# Minibinder mutations against an archaeal VapC toxin

The target is a type II toxin-antitoxin system VapC family toxin from a Candidatus Bathyarchaeota archaeon.

Target sequence: MRLVVDASVVAKWFNIEELSNKAVEVKEAFVEGTLELAAPIHIIYEVGNSIWRNTQLREEDAGEAIASLIRIGLHLLAPDMERARRAMEIARLKKTTFYDATYLQAGEELKTPLLTADESQMAAGRGLVKTIHLSEVKL

Starting minibinder: MSRRDRKRLSRAERRRYLEMFRSIDPELLEAGVELFDRKGPDATEQDVGTLHVRWFVEQLDRAERRR

A model of the two together, with the target as the first chain:
Amino acid sequence: MRLVVDASVVAKWFNIEELSNKAVEVKEAFVEGTLELAAPIHIIYEVGNSIWRNTQLREEDAGEAIASLIRIGLHLLAPDMERARRAMEIARLKKTTFYDATYLQAGEELKTPLLTADESQMAAGRGLVKTIHLSEVKL
Amino acid sequence: MSRRDRKRLSRAERRRYLEMFRSIDPELLEAGVELFDRKGPDATEQDVGTLHVRWFVEQLDRAERRR
Repeated sequence: MRLVVDASVVAKWFNIEELSNKAVEVKEAFVEGTLELAAPIHIIYEVGNSIWRNTQLREEDAGEAIASLIRIGLHLLAPDMERARRAMEIARLKKTTFYDATYLQAGEELKTPLLTADESQMAAGRGLVKTIHLSEVKL
Repeated sequence: MSRRDRKRLSRAERRRYLEMFRSIDPELLEAGVELFDRKGPDATEQDVGTLHVRWFVEQLDRAERRR
């Protein structure tokens, strides 16, 4: 089984908040090898920014957190001309940001559902990519 | 680190964190109980953050050792 994940899910691995338990279930399935996880590479920077804003994390803890995100070994998709063009088409079609559209593009390219905790991302995926809300994921 | 930057947790906040830990992982819950037993009202938000990151790193360490 494979999922595309966005920052709304992955940030919950490091920021203790609502649905962190569901996000950890996803992380554990990935670490055990029963689930594959893919994302656009800029997820690293989006999650890194959420870690940086997190007042619970001291500097060294925040550094360890972002290092751990890289270490966990998500399947990261680099931008290329075709990916970028398609993401731009999706962004205009669905009236999303370019960043959000890259997650939808990844789901489309990989023929893989997008897992998100963001309701607007759920709505944007309608009719384009299967989307699953984090609260409803079955592993 | 300045003591003025610490955010001490109320008793209600400590209980809320333990409930969240319980929903996440039994080892994280155990570590949270130990932290709050040791520090009581001196426990801070930053103590919780450190605990959580250490737990996450330990999980990765274990997974890598099983390879």

Every structure and binding outcome here comes from a prediction model, and none has been measured at the bench.

## T50S

T50S, in the binder's fourth helix, is predicted to be neutral. The threonine hydrogen-bonds to target R58 and D61 and rests against the latter, whereas serine only grazes them. Those contacts seem dispensable when the replacement is small and polar. The starting design remains the incumbent.

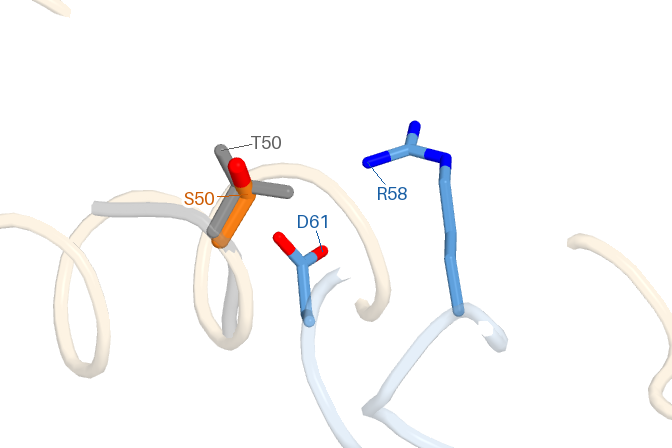
T50S beside target R58 and D61, with the old side chain gray, the new one orange and target residues blue. Dashes in these pictures mark polar contacts in a single prediction; the text counts only contacts that most of the models share.

## L60Y

L60Y comes out far behind in the prediction. The leucine, further along helix 4, lies against target S68, R71 and I72. With tyrosine the model cannot place the binder reliably, so we can only infer that the ring is too bulky here.

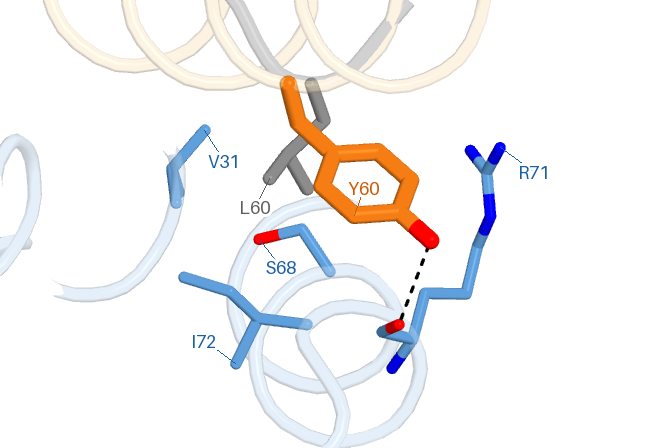
L60Y with target V31, S68, R71 and I72.

## Q59L

The calculation disfavors Q59L. Glutamine and leucine both merely brush target K27 from helix 4, so the contacts leave the loss unexplained.

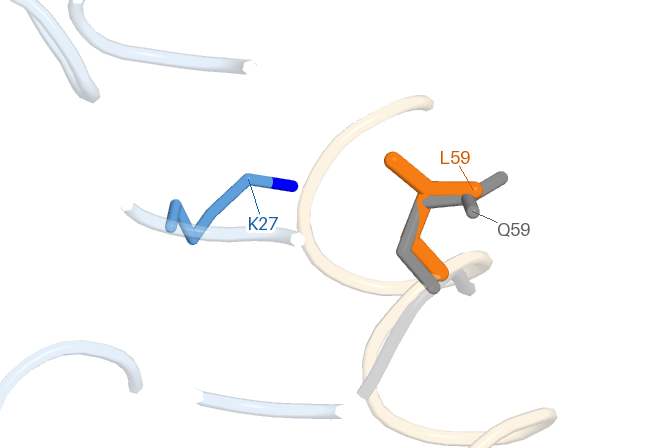
Q59L near target K27.

## V53T+Q59F

V53T+Q59F comes out about level with the incumbent and is not kept. Binder position 53 shifts its packing from target E64 to D61, and the new phenylalanine spreads over target K27, E28 and V31. Meanwhile, binder H52 loses its hydrogen bond to the backbone of target W13. Gains and losses may be cancelling.

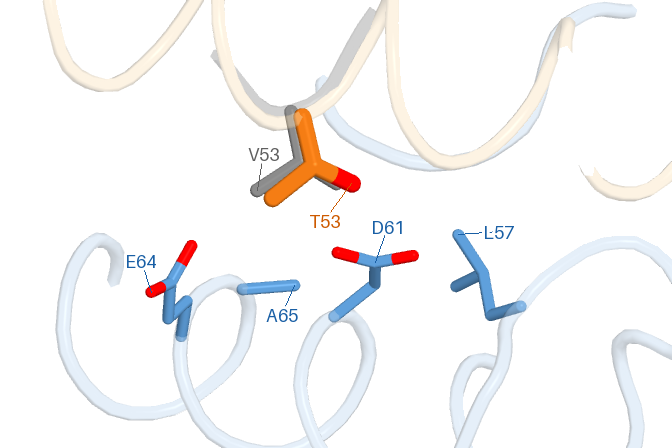
V53T among target L57, D61, E64 and A65.

## T50L

T50L is predicted to be strongly deleterious. Leucine has no hydroxyl to offer target R58 and D61, and no dependable binding arrangement emerges. Since serine is tolerated with little contact, the likelier problem is a larger, greasy side chain beside charged groups.

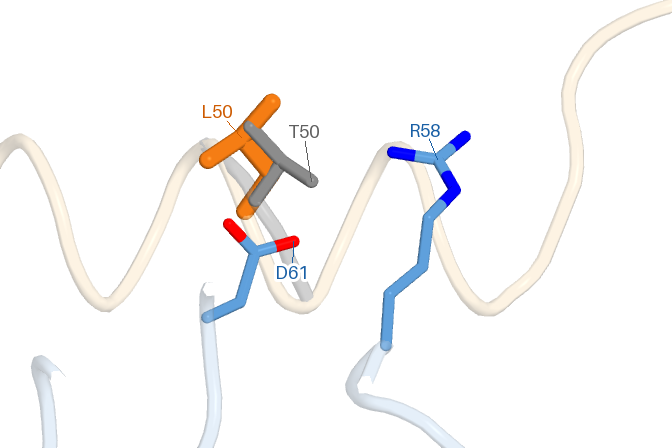
T50L beside target R58 and D61.

## L60D

L60D falls behind in the prediction, with the binder's placement left uncertain. The leucine's contacts include the hydrophobic target I72, and a carboxylate may be costly to bury there, even with target R71 nearby.

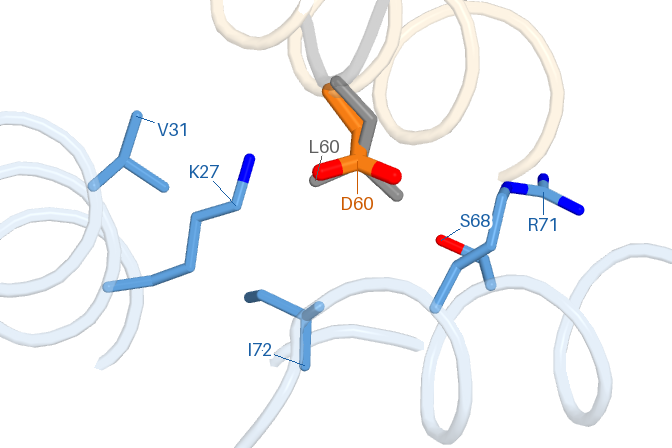
L60D with target K27, V31, S68, R71 and I72.

## H52Y

The calculation strongly favors H52Y, which becomes the incumbent. The histidine, in helix 4, hydrogen-bonds to the backbone of target W13 and sits against F14 and I16. Tyrosine bonds instead to the backbone of target K12 and lies along W13, F14, N15 and I16. The longer side chain seems to fill this site better while still satisfying a main-chain polar group.

Its neighbors adjust as well. Binder V53 picks up target L57 and A65, binder Q46 moves its packing from target R58 to Q56, and binder F56 leaves target S68.

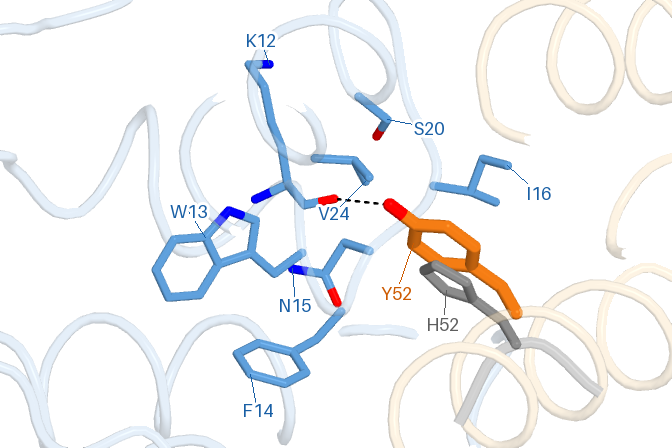
H52Y with target K12 through I16, S20 and V24.

## M20F

M20F, in helix 2, lands well behind the incumbent in the prediction. Methionine lies on target I16 and E17, while phenylalanine keeps I16 but turns toward S20 and N21. Binder F21, S23 and I24 lose their respective contacts with target I16, N21 and S20. The rigid ring probably dislodges its neighbors, and added interactions from binder Q46 and D47 to target R58 do not compensate.

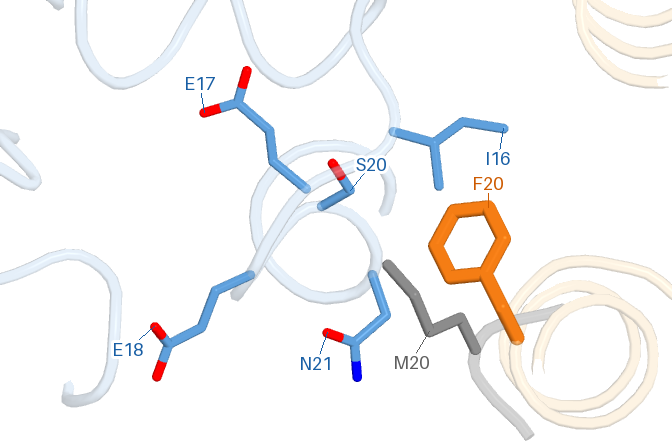
M20F with target I16, E17, E18, S20 and N21.

## Y52G

Y52G is heavily disfavored by the calculation. Glycine makes no lasting contact, so the hydrogen bond to target K12 and the packing along W13 through I16 disappear. The salt bridge from binder R54 to target D61 goes too. This supports reading the tyrosine as an anchor, though glycine may also loosen the helix.

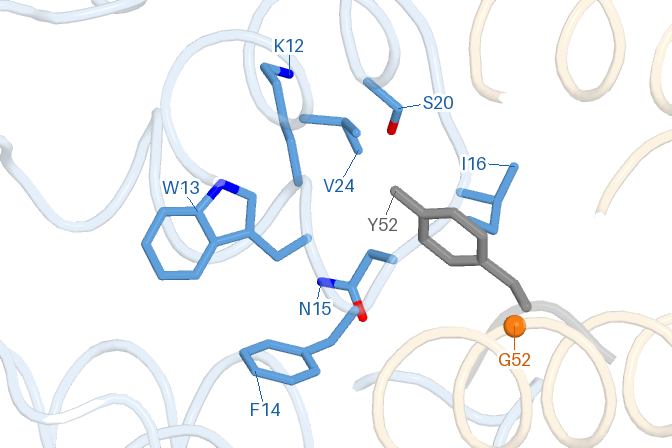
Y52G with target K12 through I16, S20 and V24.

## Y17L+S23T

Together, Y17L+S23T in helix 2 are predicted to be deleterious. The tyrosine hydrogen-bonds to target Q56, which leucine cannot do, and the replacement only skims target I16. Threonine keeps the serine's contact with target N21. Y17L is therefore the more plausible cause, although neither mutation is tested alone.

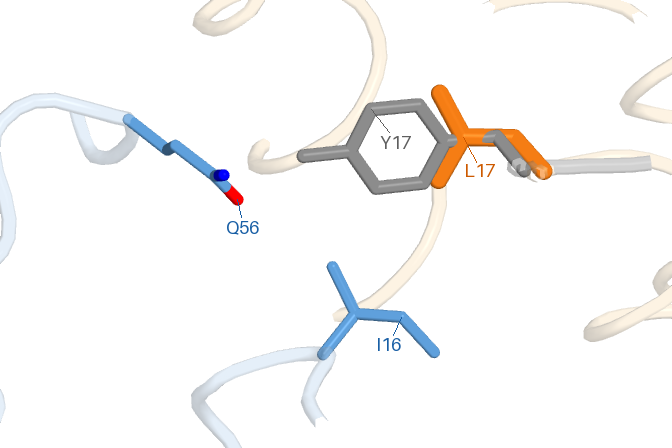
Y17L near target I16 and Q56.

## V57I

V57I makes no appreciable difference to the prediction. The valine, in helix 4, is at the fringe of target E64, S68 and R71, and the longer isoleucine reaches E64. Binder Q46 and T50 also gain contacts with target R58, but the extra contact brings no evident benefit, and valine stays.

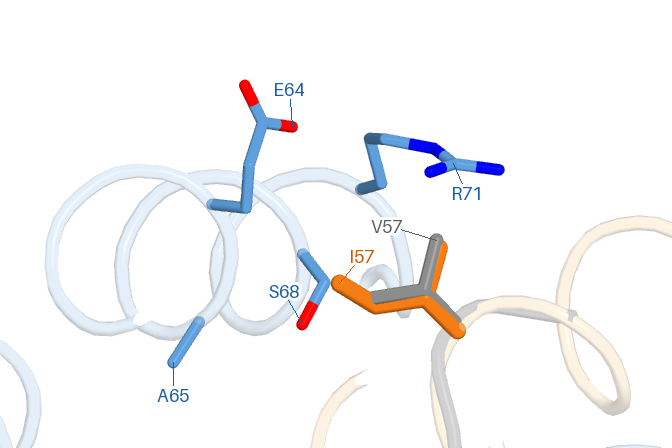
V57I with target E64, A65, S68 and R71.

## W55R

W55R comes out behind in the prediction. The tryptophan, in helix 4, covers target V24, whereas arginine finds no stable partner. Binder V53 also loses target L57, and binder R54 its salt bridge to target D61. A broad ring presumably suits the valine's nonpolar surface better than a flexible, charged chain.

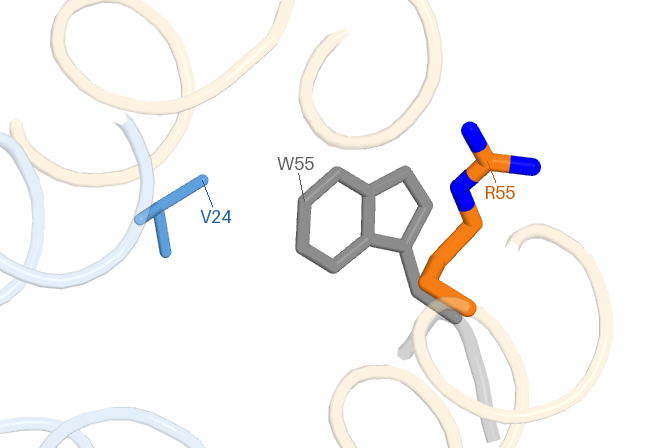
W55R beside target V24.

## R4T

The calculation is indifferent to R4T, and the incumbent stands. Neither side chain at this helix 1 position engages the target consistently.

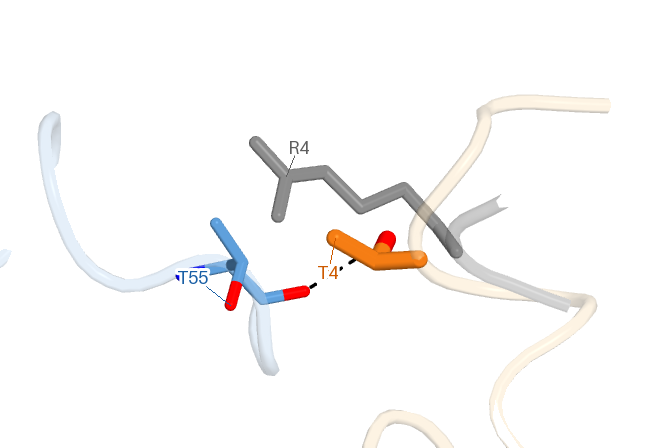
R4T with target T55.

## F56S+L60T

F56S+L60T comes out ahead in the prediction and becomes the incumbent, with H52Y retained. The phenylalanine packs against target W13, F14 and K27. Serine instead hydrogen-bonds to the backbone of W13 and engages K27 through both side chain and main chain. A turn along the helix, threonine gives up the leucine's contacts with target S68 and R71, keeps I72, and also hydrogen-bonds to K27. Binder V57 settles against target S68.

Small hydroxyl residues seem to suit the lysine and the available backbone, and threonine's methyl group can still offer the isoleucine a nonpolar partner. That would fit the poor showing of tyrosine and aspartate at binder position 60, but the credit belongs to the pair.

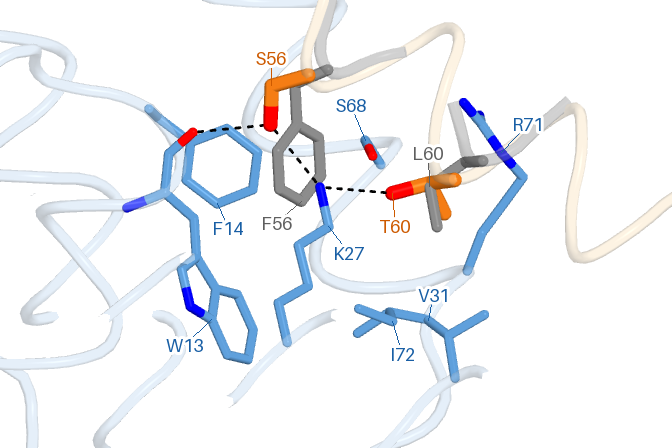
F56S+L60T with target W13, F14, K27, V31, S68, R71 and I72.

## S23A

S23A is predicted to be neutral and is not adopted. Alanine rests on target N21 as serine does, suggesting that this helix 2 contact has no need of a hydroxyl.

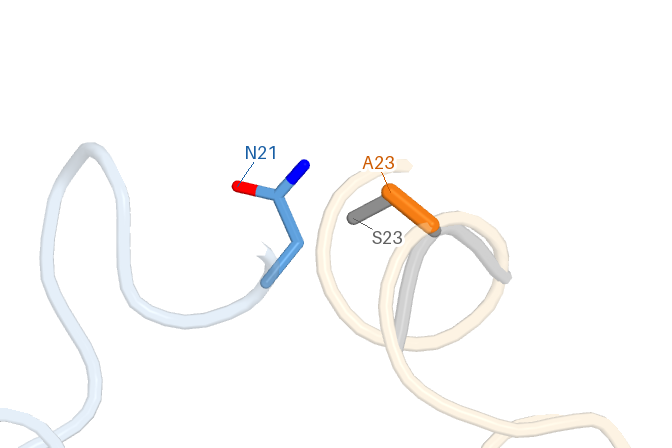
S23A beside target N21.

## M1Q+A31L

M1Q+A31L leaves the prediction essentially unchanged, so the incumbent holds. These positions, at the binder's N-terminus and in helix 3, make no persistent target contact before or after mutation.

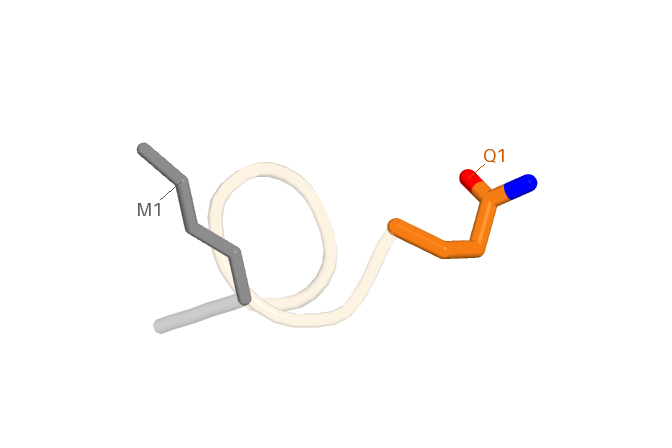
M1Q, with the old binder laid onto the new pose and no target residue close enough to draw.

## G49A+A63R

The calculation disfavors G49A+A63R, both in helix 4. Glycine barely reaches target Q56 and L57, while alanine presses on Q56. Binder Y17 and E45 lose their hydrogen bonds to that glutamine, and binder Q46 trades its bond to the backbone of target T55 for one to target Q56. Arginine, meanwhile, abandons the contact binder A63 makes with target V31. The added methyl may disturb the polar network, though the effects are not separated.

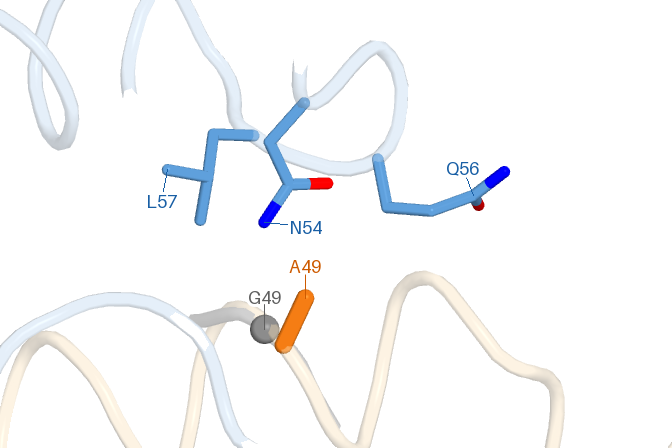
G49A with target N54, Q56 and L57.

## T50I+A63R

T50I+A63R trails the incumbent in the prediction. Isoleucine gives up the threonine's hydrogen bond and packing with target D61 and leans on R58, and binder Q46 loses its bond to target T55. Here arginine keeps target V31 and adds a salt bridge to E32. Given the T50L result, a hydrophobic residue at binder position 50 is the likelier liability.

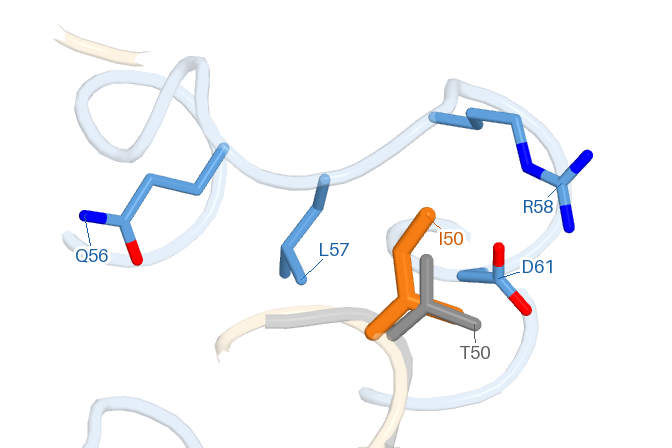
T50I with target Q56, L57, R58 and D61.

## Q59N+A63R

Q59N+A63R is predicted to be neutral and is not carried forward. Asparagine preserves the hydrogen bond that binder Q59 now makes to target E28. Arginine leaves target V31 for salt bridges with E28 and E32, while binder Q46 again loses target T55. Exposed ion pairs often yield little because they compete with water. Arginine's tolerance here hints that G49A and T50I drive the earlier losses, without proving it.

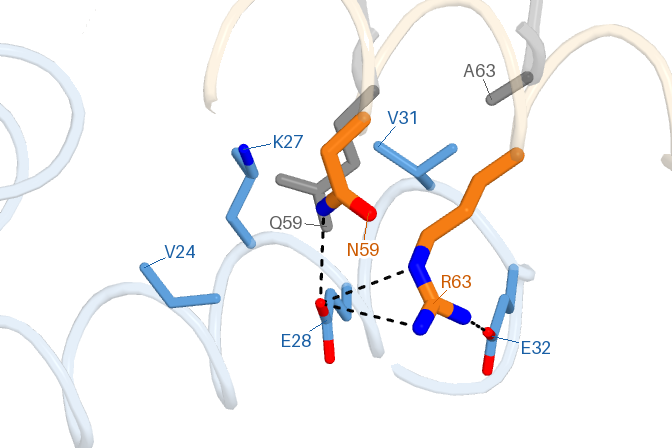
Q59N+A63R with target V24, K27, E28, V31 and E32.

## The final design

The best design is H52Y+F56S+L60T. It comes out far ahead of the start in the prediction, and its interface is modelled with confidence.

Final sequence: MSRRDRKRLSRAERRRYLEMFRSIDPELLEAGVELFDRKGPDATEQDVGTLYVRWSVEQTDRAERRR

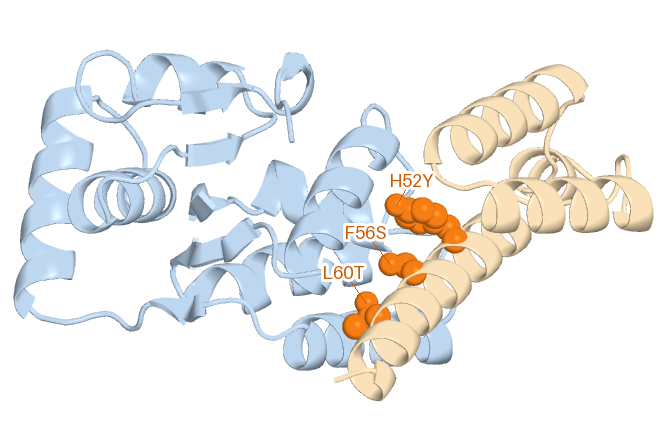
The final complex, with the target pale blue, the binder pale orange and the side chains that differ from the start as orange spheres.

## What this target wants from a binder

The predictions favor an interface carried by helix 4 and supported by helix 2. The clearest preference is for tyrosine at binder position 52, lying along target W13 through I16 and bonding to the K12 backbone. They also favor serine and threonine together at binder positions 56 and 60, meeting target K27, the W13 backbone and I72.

Around that core, the calculations prefer binder W55 over target V24, the flexible binder M20 against target I16 and E17, and threonine or serine at binder position 50 near target D61. More tentatively, they favor keeping binder Y17 and G49 beside target Q56.

The binder changes they disfavor are an aromatic ring at 20, larger hydrophobic residues at 50, glycine at 52, arginine at 55, leucine at 59, and tyrosine or aspartate at 60. Added salt bridges at the rim and mutations away from the interface show no predicted benefit.